# Fitting a minibinder to UPF0434 protein PSHAa1659

How does a small protein grip a surface where oily side chains lie among charged ones? Covering hydrocarbon is generally favorable, but polar groups that give up water need new partners. This is the problem posed by UPF0434 protein PSHAa1659 from Pseudoalteromonas translucida. Every structure and binding effect described here is computed, not measured.

Target sequence: MAFDTKLLEIIACPVCKGKLRFDKENSELISTAAKLAYPVIDDIPVLLENEARELSLDEVQKWNS

Starting binder, 84 residues: GKKFKFAAVIQDKDGTLLIAALDDDGKPVSIEVKPDGTIDITPDATKDEAKEVIKQAKNDPNFPHTDDQKKVLDEIEKALEENQ

Each variant is made from, and compared with, the best design so far. Replacements are always in the binder.

## 1. Variant I10Q

Binder Ile10, in the first strand, rests against target Ile11 and Leu47. If I10Q is the only difference, does predicted binding stay the same?

Result: No, it is predicted to increase, and I10Q is kept. Gln10 holds on to target Leu47 but leaves Ile11, and binder Leu22 loses target Asp4. Binder Gln11 gains a backbone hydrogen bond with target Leu47, so the more flexible, polar side chain may help the strands pair.

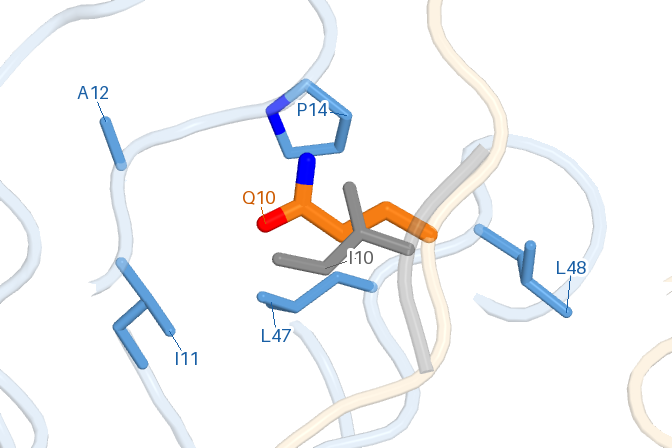
I10Q with target Ile11, Ala12, Pro14, Leu47 and Leu48, showing the old side chain gray, the new orange and the target blue. Throughout, dashed lines are the polar contacts of just the one model drawn; the description keeps to bonds found in a majority of the models.

## 2. Variant A7Q, T42I, F63M, Q69V

Binder loop residues Ala7 and Phe63 contact target Leu7 and Ile44, respectively. Binder helix residue Gln69 meets target Val46, while strand residue Thr42 has no steady partner. Is this variant modelled as tighter or looser?

Result: Tighter in the prediction, so all four replacements stay. Gln7 still meets target Leu7, Met63 and Val69 only graze the target, and Ile42 stays clear. Binder Val9 gains a backbone hydrogen bond with target Pro45 and packing against Val46. Better strand pairing may outweigh contacts lost by binder Leu22 and His65, but no single replacement can take credit.

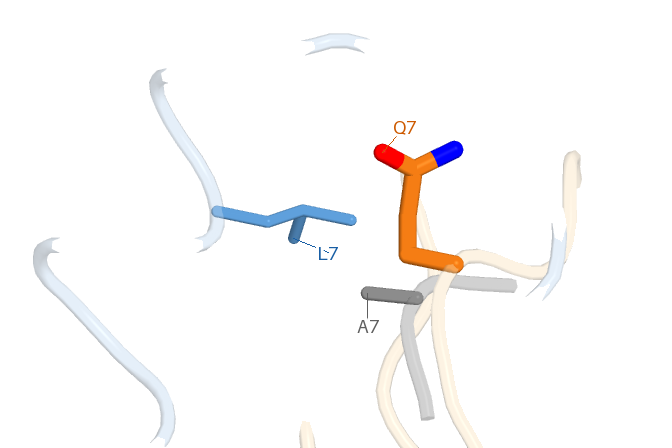
A7Q beside target Leu7.

## 3. Variant Q10I, K51R, D68V, V69N

Binder Gln10 now lies against target Pro14 and Leu47. In the binder's helices, Lys51 has no lasting contact, Asp68 sits near the similarly charged target Glu51, and Val69 brushes target Val46 and Leu48. What verdict describes the predicted effect?

Result: Decline, and a large one in the model, so the variant is dropped. No reliable bound arrangement emerges to explain it. Any relief of charge repulsion is evidently not enough.

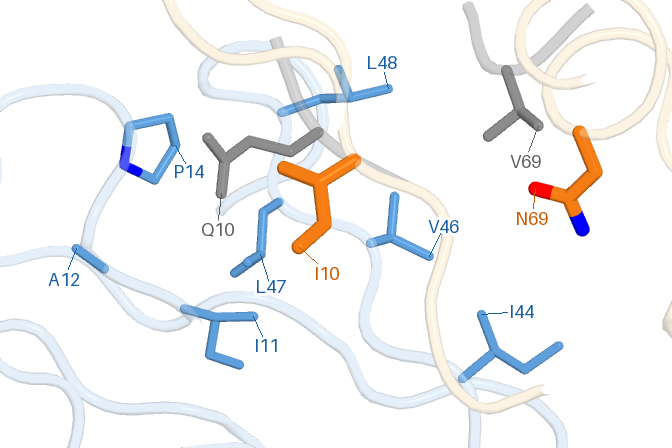
Q10I and V69N with target Ile11, Pro14, Val46, Leu47 and neighbors.

## 4. Variant Q11E, L18I, S30A, K70I

Binder Gln11 pairs its backbone with target Leu47. The binder's strand residues Leu18 and Ser30 and helix residue Lys70 lack steady target contacts. True or false: these replacements weaken predicted binding?

Result: True, computed binding is slightly weaker, and none is kept. Glu11 retains the backbone bond, the other three remain unengaged, and binder Val69 settles against target Val46. These contacts do not explain the dip.

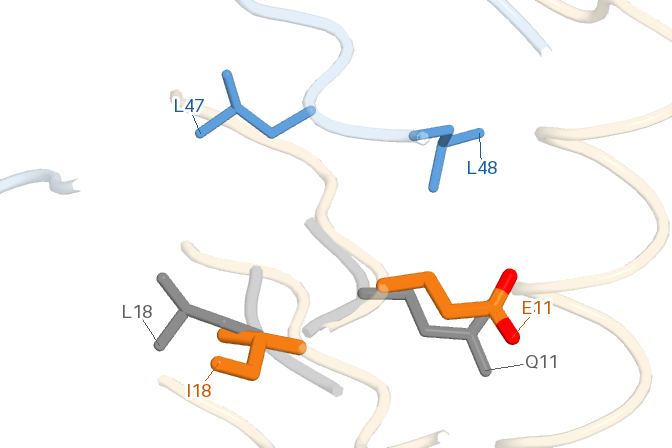
Q11E and L18I with target Leu47 and Leu48.

## 5. Variant Q7I

Binder Gln7 leans on Leu7 in a target helix. Does Q7I help or hurt?

Result: It hurts predicted binding, so Gln7 stays. Ile7 only skims target Leu7, Ile44 and Pro45. Its branching near the backbone may prevent a snug fit, and extra hydrocarbon offers little unless it packs.

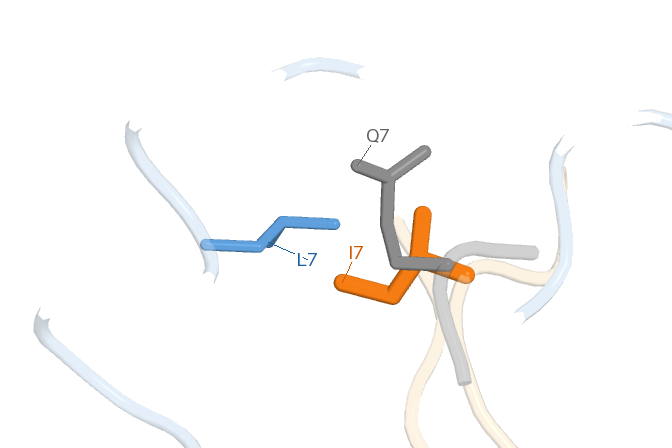
Q7I beside target Leu7.

## 6. Variant T66H

Binder loop residue Thr66 touches and hydrogen-bonds to target Glu51. True or false: T66H strengthens modelled binding?

Result: False; predicted binding weakens, and Thr66 remains. His66 makes the same kinds of contact, while binder Asp12 loses target Pro14. A compact hydroxyl may suit the carboxylate better than a ring does, though the contacts leave the cause open.

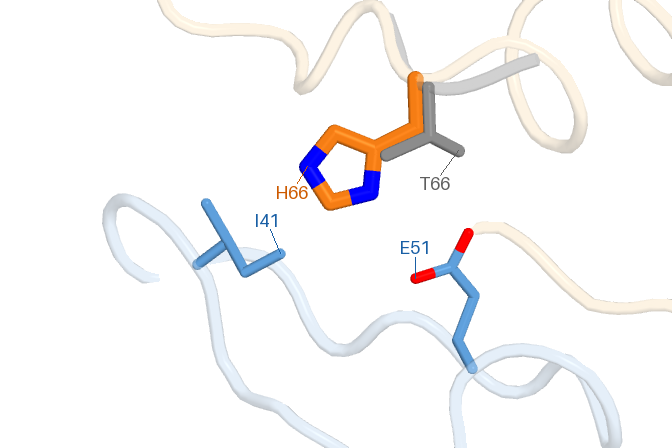
T66H with target Ile41 and Glu51.

## 7. Variant F6S, Q11K, P43G

In the binder's loops, Phe6 grazes target Ile44 and Pro43 has no regular partner. Binder Gln11 bonds to the backbone of target Leu47. With only these replacements, does predicted binding stay the same?

Result: No, it is computed to increase, and all three carry forward. The replaced positions keep their contact patterns, but binder Pro28 gains target Ile10 and binder Asn62 gains target Asp42. A small shift in seating may be responsible, with no one replacement singled out.

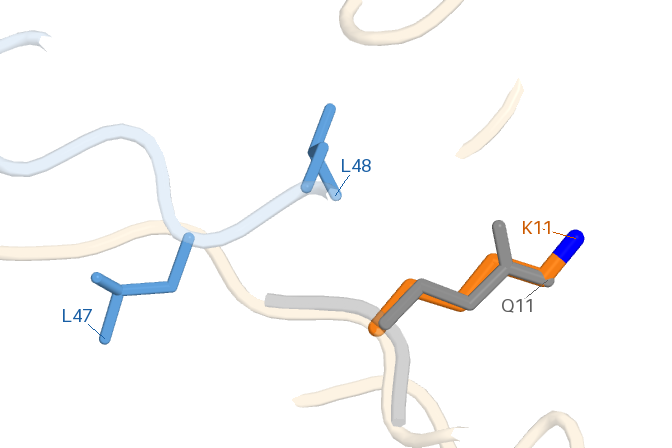
Q11K with target Leu47 and Leu48.

## 8. Variant D60N, H65K

Binder loop residue Asp60 lightly touches target Ile44, and binder His65 no longer has a steady contact. Is the variant expected to bind more tightly or more loosely?

Result: More tightly, by prediction, and both replacements are adopted. The contacts are unchanged and offer no explanation. The pair makes the binder more positive, which might suit acidic target residues such as Asp42 and Asp43.

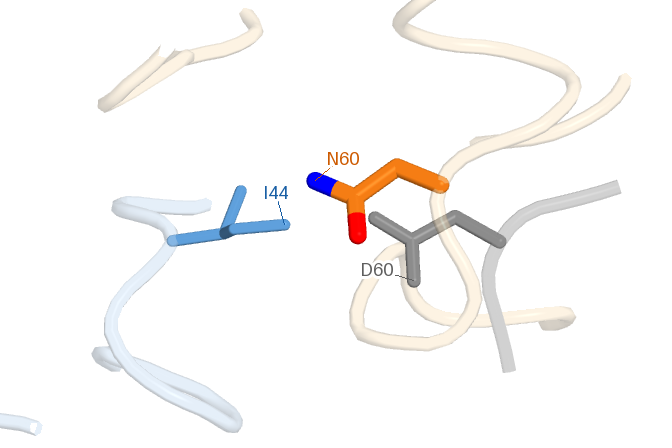
D60N beside target Ile44.

## 9. Variant Q10M, K11T, G26V, V69W

Binder Gln10 contacts target Pro14 and Leu47, and binder Lys11 pairs with the latter's backbone. Binder Gly26, in the third strand, skims target Lys6, while binder Val69 skims target Val46, Leu48 and Glu51. Which verdict sums up the predicted effect?

Result: Decline. Modelled binding falls steeply, and the variant is discarded. The binder cannot be placed with confidence, so crowding by the bulky tryptophan is only a guess.

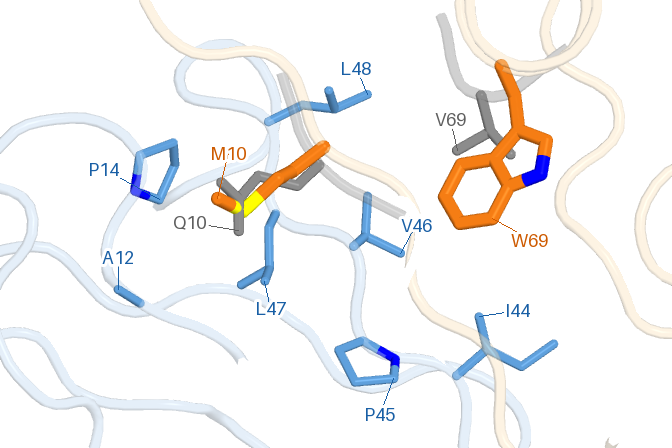
Q10M and V69W with target Pro14, Val46, Leu47, Leu48 and neighbors.

## 10. Variant V9Y, A21W

Binder Val9 forms backbone hydrogen bonds with target Pro45 and Leu47 and nestles against Val46. Binder Ala21, in the second strand, brushes target Ile10. True or false: this pair weakens predicted binding?

Result: True, computed binding is far weaker, and neither stays. Tyr9 keeps the backbone bonds but trades target Val46 for Ile44, while Trp21 grazes target Leu7. The salt bridge from binder Asp12 to target Lys17 disappears. The large rings may together push the binder out of position.

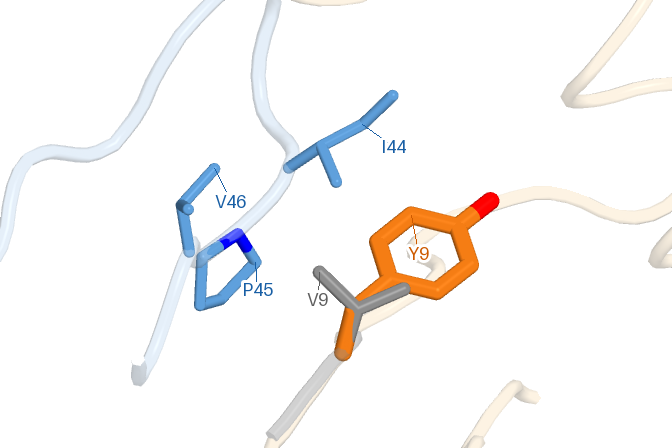
V9Y with target Ile44, Pro45 and Val46.

## 11. Variant S6V, Q10A, A45I

Binder Ser6 now rests on target Leu7, and binder Gln10 on target Pro14 and Leu47. Binder loop residue Ala45 has no stable contact. Do these replacements help or hurt?

Result: They hurt predicted binding and are left behind. Val6 merely brushes target Ile44, and Ala10 keeps only target Leu47. Binder Ala20 and Leu22 lose their hold on target Asp4, Leu7 and Ile10, which may outweigh contacts gained by binder Gln7 and Asp12.

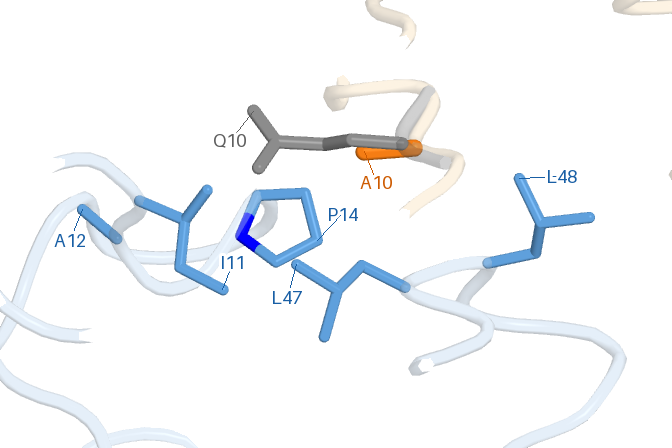
Q10A with target Ile11, Ala12, Pro14, Leu47 and Leu48.

## 12. Variant D12Y, A20V, N60I, T66N

On the binder's strands, Asp12 pairs with target Lys17 and Ala20 meets target Ile10. In its loop, Asn60 grazes target Ile44 and Thr66 bonds to target Glu51. True or false: this set strengthens modelled binding?

Result: False; predicted binding is much weaker, and the set is rejected. Tyr12 lies against target Pro14, Val20 against target Ile10 and Ile11, and Ile60 against target Ile44. However, the salt bridge and the hydrogen bond to target Glu51 both vanish. The added packing probably cannot repay these polar losses.

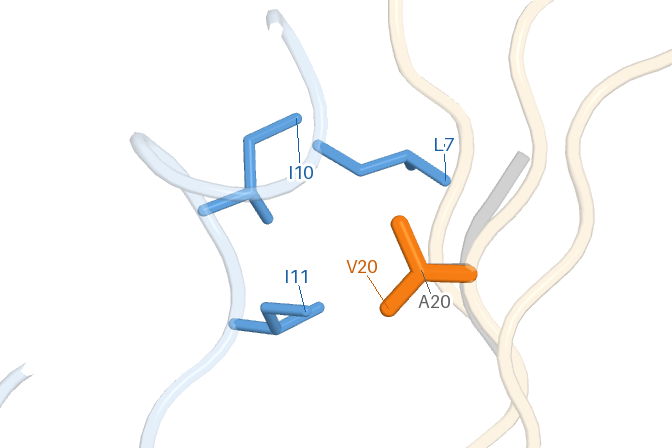
A20V with target Leu7, Ile10 and Ile11.

## 13. Variant D12V, P28L, N62S

Binder Asp12 bridges to target Lys17, binder strand residue Pro28 touches target Ile10, and binder loop residue Asn62 touches target Asp42. If only these change, does predicted binding hold steady?

Result: No, it is expected to decrease, so nothing carries forward. Leu28 and Ser62 keep their partners, but Val12 just skims target Pro14. Losing the charge pair is a plausible cause, though it is not tested alone.

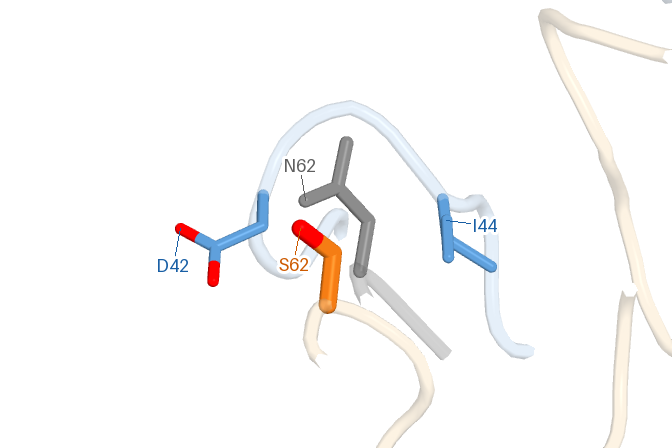
N62S with target Asp42 and Ile44.

## 14. Variant K11H, K13E, M63F, V69N

Binder Lys11 and Lys13 make backbone bonds with target Leu47 and Pro14, respectively, and Lys13, in a loop, also lies on target Val15. Binder Met63 meets target Ile44, while binder Val69 brushes target Val46, Leu48 and Glu51. Is predicted binding tighter or looser?

Result: Far looser in the model, and the variant is set aside. His11 and Phe63 keep their partners, and Asn69 touches only lightly, but Glu13 loses target Val15. Binder Val9 loses its bond to target Pro45, and binder Asp12 its salt bridge. Placing another acid beside Asp12 may contribute.

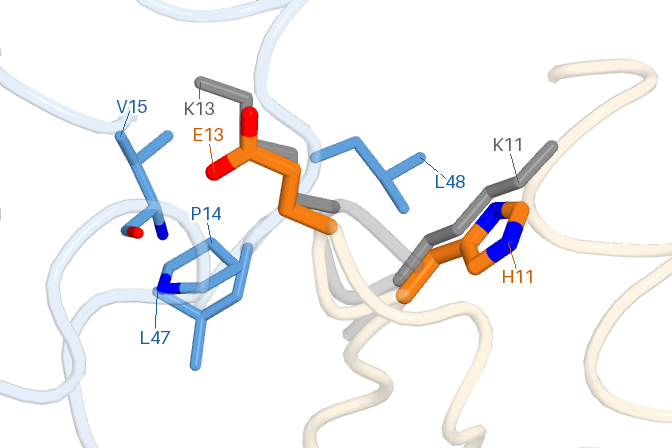
K11H and K13E with target Pro14, Val15, Leu47 and Leu48.

## What this target wants

Variant 8 is the best overall, with far better predicted binding than the start and a moderately confident interface. It carries F6S, A7Q, I10Q, Q11K, T42I, P43G, D60N, F63M, H65K and Q69V.

Final sequence: GKKFKSQAVQKDKDGTLLIAALDDDGKPVSIEVKPDGTIDIIGDATKDEAKEVIKQAKNNPNMPKTDDVKKVLDEIEKALEENQ

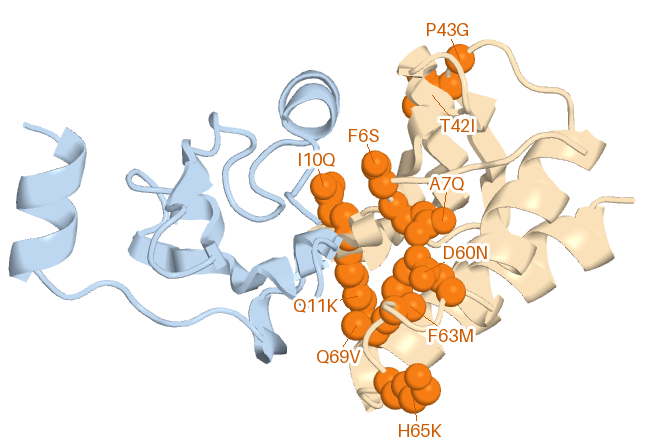
The final complex, with the target pale blue, the binder pale orange and side chains that differ from the start as orange spheres.

The predictions favor a binder whose backbone at positions 9, 11 and 13 hydrogen-bonds with target Pro45, Leu47 and Pro14. Along this stretch they favor a compact valine at 9, glutamine at 10, an acid at 12 facing target Lys17, and lysine at 13 against target Val15. Nonpolar binder Ala20, Leu22 and Pro28 cover the target helix around Leu7 and Ile10, while binder Met63 and Pro64 cover target Ile44. A small hydrogen-bond donor at binder position 66 suits target Glu51.

The clearest predicted preferences come from single replacements: glutamine over isoleucine at binder positions 7 and 10, and threonine over histidine at 66. More tentatively, the combined variants argue against bulky rings at 9 and 21, asparagine or tryptophan at 69, and giving up the salt bridge for extra hydrophobic surface.